The target is a DUF3293 domain-containing protein from Nitrosomonas.

Target sequence: MVLSVITSNLIASYRRTHYRVGAGCNSIFLCIDQYSESLAKFLAASKQSCAAIVSAYNPYSQLASNEENLEAHEQLRNLLQHRPYPIIESLNIDPTGQWPPEESLFVPGLDLNTGRSIGQQFNQNAIAWIDNEAIPRLILLR

Starting nanobody, numbered sequentially: QVQLVESGGGLVQAEGSLRLSCLVSGDIPSDNMMGWYRQAPGKQREFVARITNGGIKVYADSVRGRFTISKDNSKKTLYLQMGSLQPEDTAVYYCRLQGEYSYWGQGTQVTVSS

All structures and binding effects described here are computational predictions, with no experimental measurements behind them.

## Variant 1: G54A, R96L

Binder G54 in CDR2 hydrogen-bonds backbone to backbone with target Q121, while R96 in CDR3 grazes target Q62. With G54A and R96L, predicted affinity decreases sharply, and the starting design remains the incumbent. No reliable complex emerges. Glycine may allow a backbone geometry that alanine strains, but losing the arginine could also matter.

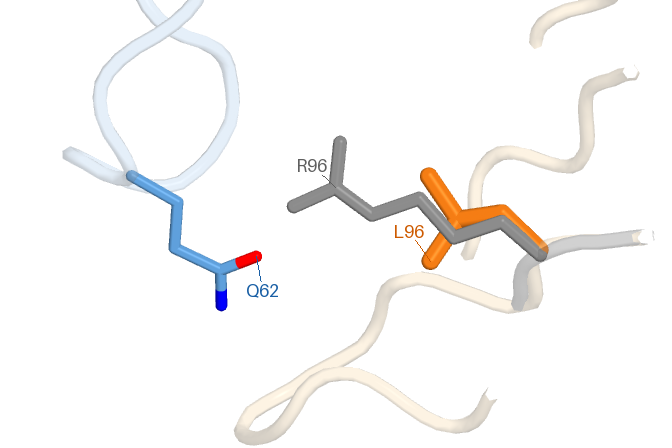
R96L near target Q62, overlaid on the incumbent's pose, with the old side chain gray, the new one orange and target residues blue. These views use one predicted model apiece and draw its polar contacts as dashes; the description keeps to bonds found in a majority of the models.

## Variant 2: M33S, T52V, G54Y

M33 in CDR1 rests against target P59 and N123. In CDR2, T52 and G54 both hydrogen-bond to the backbone of target Q121. The combination M33S, T52V and G54Y is predicted to bind worse and is dropped.

S33 only brushes target Y60 and N123, V52 lies against Q121 and N123, and Y54 against Q120 and Q121. A tyrosine can thus be accommodated at 54, but the packing gained may not repay the lost hydrogen bonds.

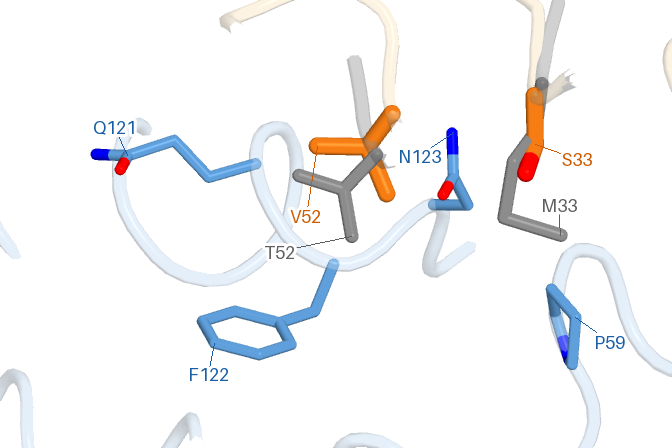
T52V and M33S with target P59, Q121, F122 and N123.

## Variant 3: N53W, V58P, G99P

N53 in CDR2 hydrogen-bonds with target Q120, Q121 and N123, where a helix ends. V58 sits on E71 and A72 of another target helix, and the G99 backbone in CDR3 bonds to target Q62. Together, N53W, V58P and G99P are predicted to be strongly deleterious. There is no dependable pose to inspect, but tryptophan in a small polar site and prolines constraining the backbone are all plausible causes.

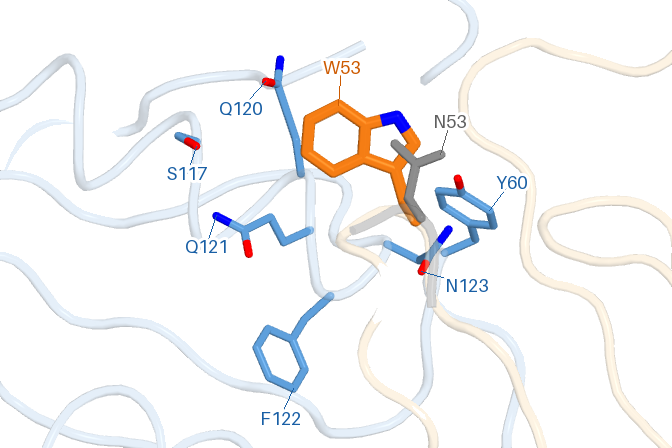
N53W overlaid on the incumbent's pose, near target Y60 and Q120 to N123.

## Variant 4: N53D, E100I

N53D puts a charge on the residue that bonds to the backbone of target Q120. E100I removes one from CDR3, where the glutamate skims target Q62 and R142. The variant is expected to be a much weaker binder, and its placement is uncertain. Aspartate keeps asparagine's shape but cannot donate a side-chain hydrogen bond, which probably suits a target backbone carbonyl poorly. E100I may also contribute.

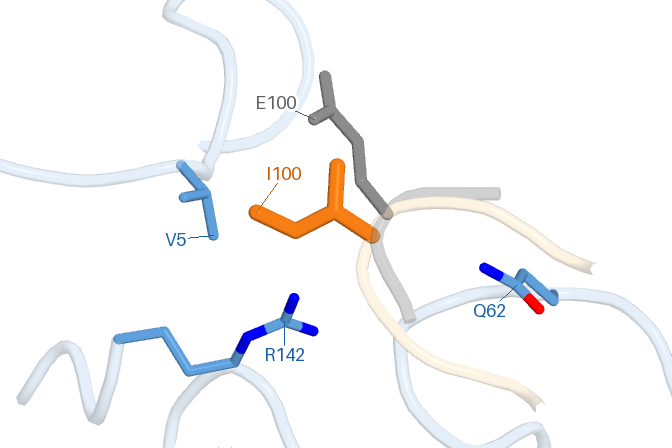
E100I overlaid on the incumbent's pose, near target V5, Q62 and R142.

## Variant 5: R50S, N53Y

R50 in CDR2 lies against target P59 and forms a salt bridge with target E68, while N53 binds at the helix end around target Q120. R50S with N53Y brings a large decrease in predicted affinity, and the docking is unresolved. Serine cannot replace arginine's reach or charge, and tyrosine is unlikely to reproduce the asparagine's bonding, so either loss could suffice.

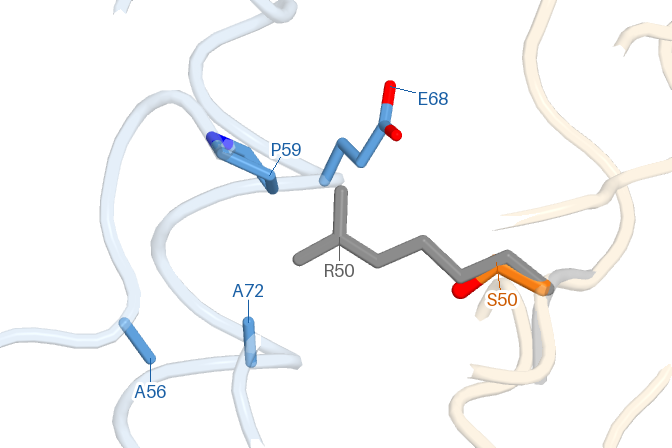
R50S overlaid on the incumbent's pose, near target P59, E68 and A72.

## Variant 6: I56L, V58T

These CDR2 residues cover neighbouring patches of the target, I56 touching Q75 and F122, and V58 touching E71 and A72. The design carrying I56L and V58T is predicted to bind far worse, with no well-defined complex. Both edits look conservative, but leucine moves the branch point and threonine swaps a methyl for a hydroxyl. The surface may be sensitive to shape and polarity alike.

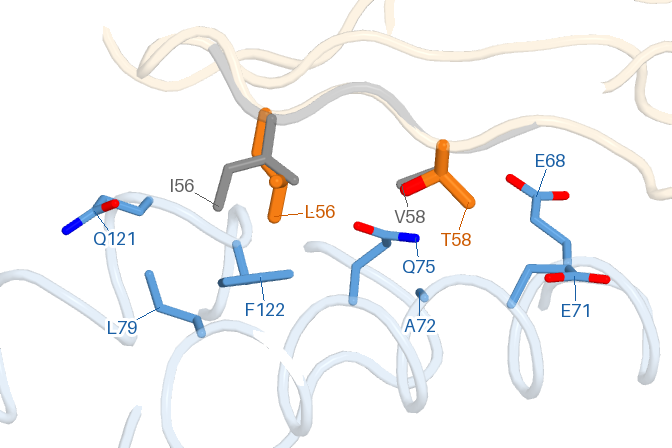
I56L and V58T overlaid on the incumbent's pose, near target E71, A72, Q75 and F122.

## Variant 7: D31F, N53S, V58N

D31 in CDR1 makes glancing contact with target Y60 and R142. N53 bonds to target Q120, Q121 and N123, and V58 covers target A72. With D31F, N53S and V58N, predicted affinity falls steeply and no trustworthy pose remains. The edits remove a negative charge near an arginine, shorten a hydrogen-bonding side chain and make a nonpolar contact polar. Their effects cannot be separated.

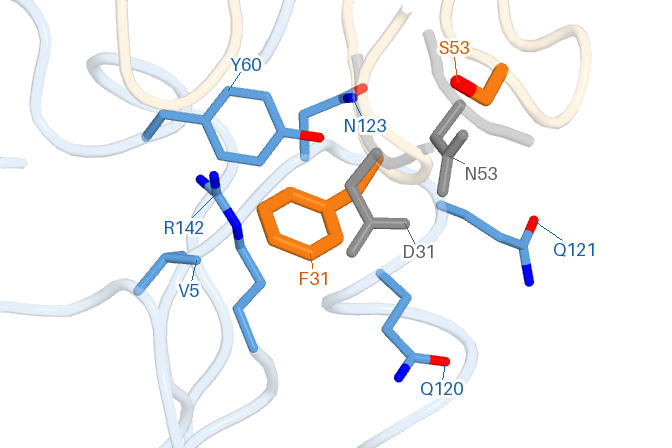
D31F and N53S overlaid on the incumbent's pose, near target Y60, Q120, N123 and R142.

## Variant 8: N32G, Y101F, S102T

The backbone of N32 in CDR1 hydrogen-bonds to target Y60 and N123. In CDR3, Y101 has no persistent contact and S102 grazes target Q62. The set N32G, Y101F and S102T is predicted to be deleterious, so the starting design still stands.

G32 loses steady contact, while F101 and T102 behave like their predecessors. Elsewhere, binder D31 gains a salt bridge to target R142, and N53 gains hydrogen bonds to target Y60 and N123. Glycine may loosen CDR1 by more than these gains repay.

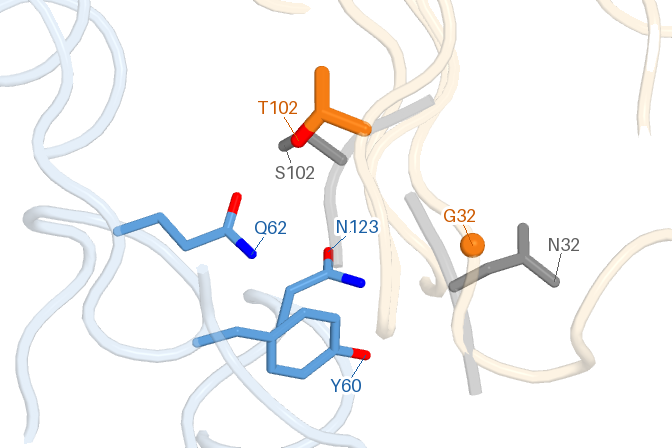
N32G and S102T with target Y60, Q62 and N123.

## Variant 9: M34L, E100P

M34 in CDR1 has no lasting contact with the target, and E100 only skims target Q62 and R142. Combining M34L and E100P gives what is expected to be a far weaker binder, without a reliable pose. The contacts do not explain this. Position 34 usually faces a nanobody's core, so leucine might disturb the support for CDR1.

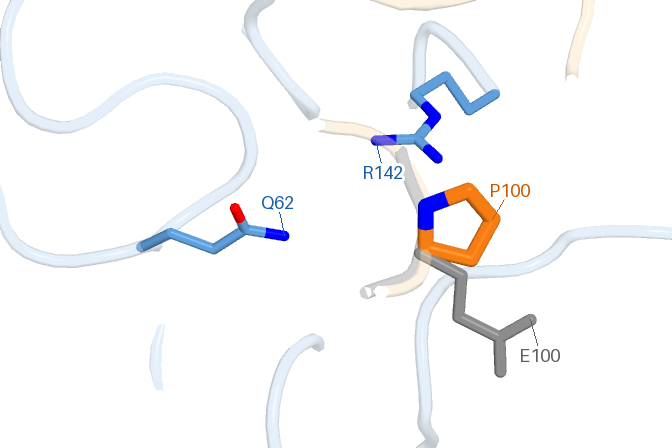
E100P overlaid on the incumbent's pose, near target Q62 and R142.

## Variant 10: G54S, E100N

G54S adds a small polar side chain where the binder's backbone meets target Q121, and E100N neutralizes the glutamate near target Q62 and R142. The pair is predicted to be highly deleterious, leaving the binding mode undetermined. As with alanine and tyrosine, replacing G54 accompanies a loss, perhaps because the CDR2 turn prefers glycine's conformational freedom.

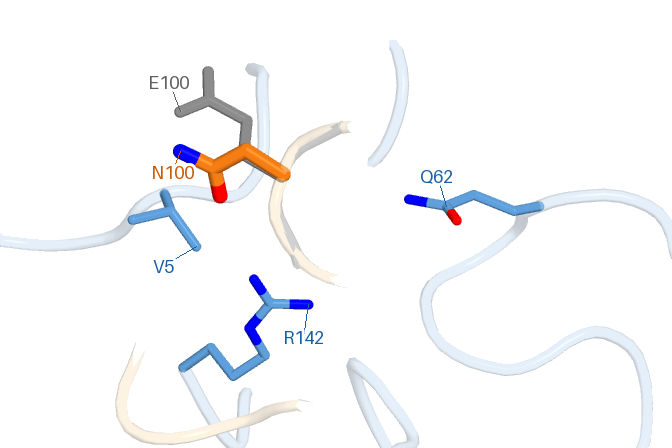
E100N overlaid on the incumbent's pose, near target V5, Q62 and R142.

## Variant 11: G54S, G99H

Here G54S is paired with G99H, replacing glycines whose backbones bond to target Q121 and Q62, respectively. Predicted affinity decreases greatly, and the complex is poorly defined. G54S is the shared suspect in this variant and the previous one, although histidine could also crowd the target loop around Q62.

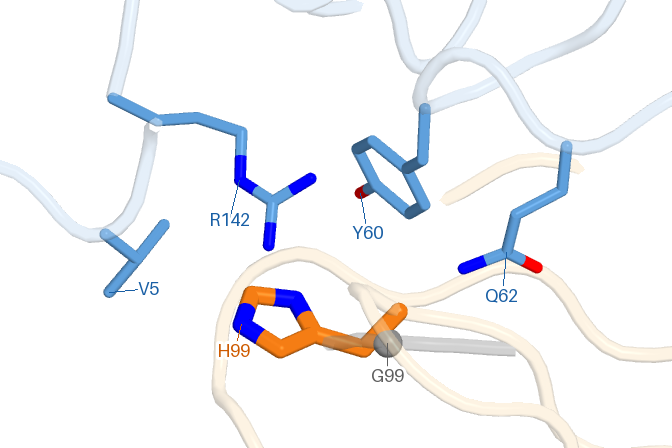
G99H overlaid on the incumbent's pose, near target Y60, Q62 and R142.

## Variant 12: V58I, G99S

V58I enlarges the side chain over target E71 and A72, and G99S alters the residue whose backbone bonds to target Q62. This variant is predicted to bind much worse and yields no convincing pose. The original contacts offer little explanation for such modest edits. Isoleucine's extra bulk on a rigid, β-branched side chain may fit the helix poorly.

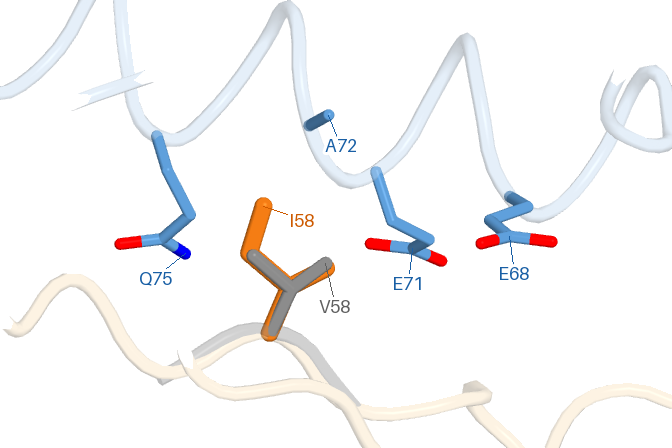
V58I overlaid on the incumbent's pose, near target E68, E71, A72 and Q75.

## Variant 13: T52L, V58L, E100P

T52 hydrogen-bonds to the backbone of target Q121, V58 covers target E71 and A72, and E100 sits at the fringe near target Q62 and R142. With T52L, V58L and E100P, predicted affinity increases greatly. This becomes the incumbent, and all three edits carry forward.

L52 trades the hydrogen bond for packing against target F122 and N123. L58 keeps E71 and A72 and extends to Q75, while P100 makes no steady contact. Binder D31 now lies against target Y60 and salt-bridges R142, and framework F47 reaches target E67. Binder R50 leaves target P59, and D61 loses an unfavorable approach to target E71.

Leucine branches farther from the backbone than threonine, valine or isoleucine, which may let it fill both sites better. No edit is isolated, though, and E100P also appears in unsuccessful variant 9.

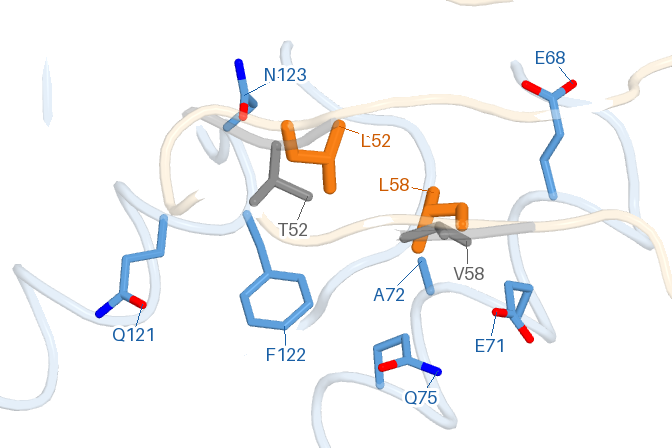
V58L and T52L with target E71, A72, Q75, F122 and N123.

## Variant 14: L52M, G54Y, P100M

In the new incumbent, L52 contacts target F122 and N123, G54 bonds to target Q121, and P100 has no stable partner. Introducing L52M, G54Y and P100M is predicted to be severely deleterious, and no reliable pose is found. Methionines are more flexible than the residues they replace and may cost order. G54Y is again suspect, although variant 2 retains a pose with it.

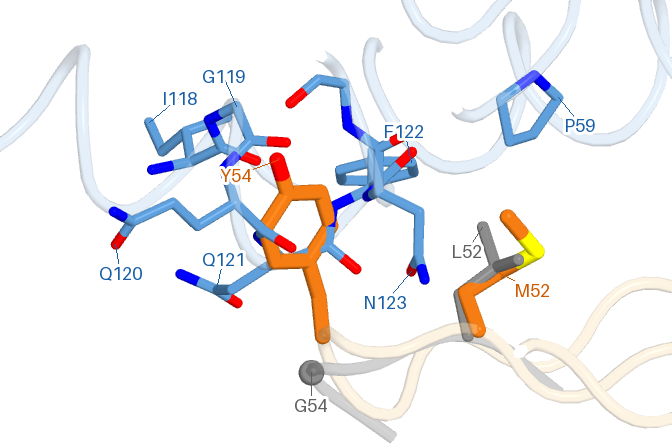
L52M and G54Y overlaid on the incumbent's pose, near target Q120 to N123.

## Variant 15: I56P, Y59P

I56 rests on target Q75 and F122, and the backbone of Y59, also in CDR2, hydrogen-bonds to target E71. With I56P and Y59P, the nanobody is expected to be a far weaker binder, and its docking is doubtful. Proline has no backbone NH to donate and fits β-strands badly, so these edits probably distort the segment that presents L58.

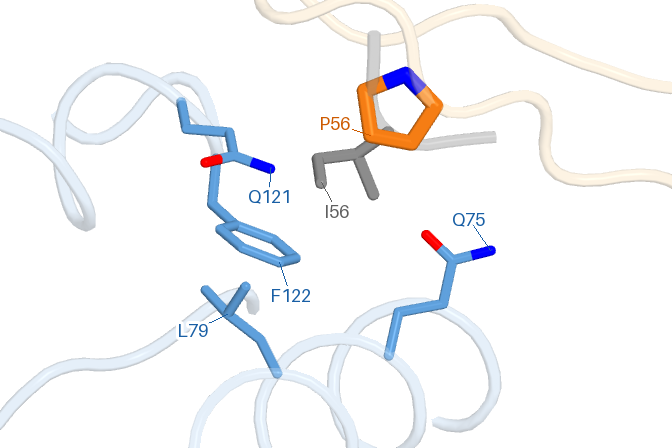
I56P with target Q75, L79, Q121 and F122.

## Variant 16: N53D, I56M

N53 now hydrogen-bonds to target Y60 and N123 as well as the Q120 backbone, and I56 covers target Q75 and F122. N53D with I56M causes a large decrease in predicted affinity, with no dependable pose. As in variant 4, aspartate removes a likely donor. Methionine may also fit less snugly than isoleucine.

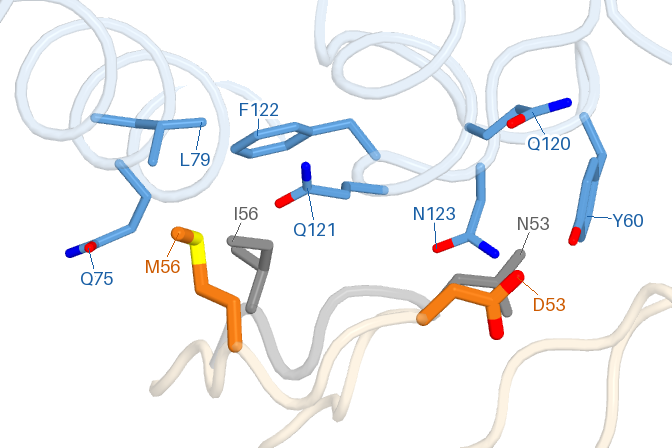
N53D and I56M with target Y60, Q75 and Q120 to N123.

## Variant 17: M33S, G99S

M33 lies against target P59, Y60 and N123, and the G99 backbone bonds to target Q62. The variant with M33S and G99S is predicted to bind better and becomes the incumbent.

Both serines only brush the target, S33 at Y60 and N123, and S99 at Y60. The gains are nearby, where the D31 side chain and backbone and the N32 backbone hydrogen-bond to target Y60. Binder N53 gives up its side-chain bonds to target Y60 and N123, and Q98 its bond to target Q62. Removing methionine's bulk may let CDR1 settle around Y60. Each edit also appears in an earlier losing variant, so the benefit may depend on context.

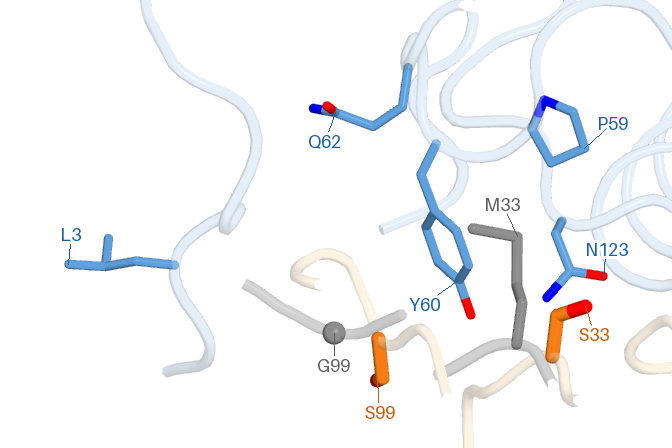
M33S and G99S with target P59, Y60, Q62 and N123.

## What the target wants

The best design is variant 17, which carries M33S, T52L, V58L, G99S and E100P and is predicted to bind far better than the start.

Final sequence: QVQLVESGGGLVQAEGSLRLSCLVSGDIPSDNSMGWYRQAPGKQREFVARILNGGIKLYADSVRGRFTISKDNSKKTLYLQMGSLQPEDTAVYYCRLQSPYSYWGQGTQVTVSS

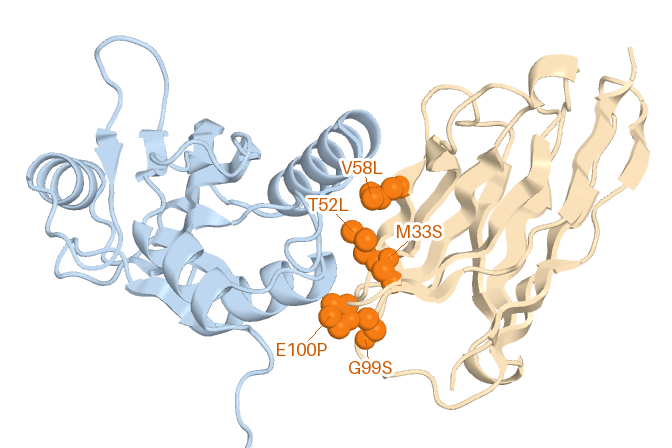
The final complex, with the target pale blue, the binder pale orange and side chains that differ from the start as orange spheres.

The predictions favor a CDR2 that combines nonpolar packing with backbone recognition. Leucine at 52 meets target F122 and N123, isoleucine at 56 meets Q75 and F122, and leucine at 58 covers E71, A72 and Q75. Between them, binder N53 and G54 hydrogen-bond to the target's helix end. Every variant replacing N53, G54 or I56 is predicted to be worse, though always alongside other edits.

The target's acidic helix is met by binder arginines, R50 at E68 and R64 at E71, supported by Y37, F47 and the backbones of Y59 and D61. Target Y60 is surrounded by binder D31, N32, Q98 and P100, with D31 also pairing with target R142. In this setting, serines at 33 and 99 are favored.

The predictions argue against a charged or bulky residue at 53, polar residues at 58, prolines in CDR2 and the loss of R50. Even conservative swaps at 56 and 58 deserve caution, since shape appears to matter as much as hydrophobicity.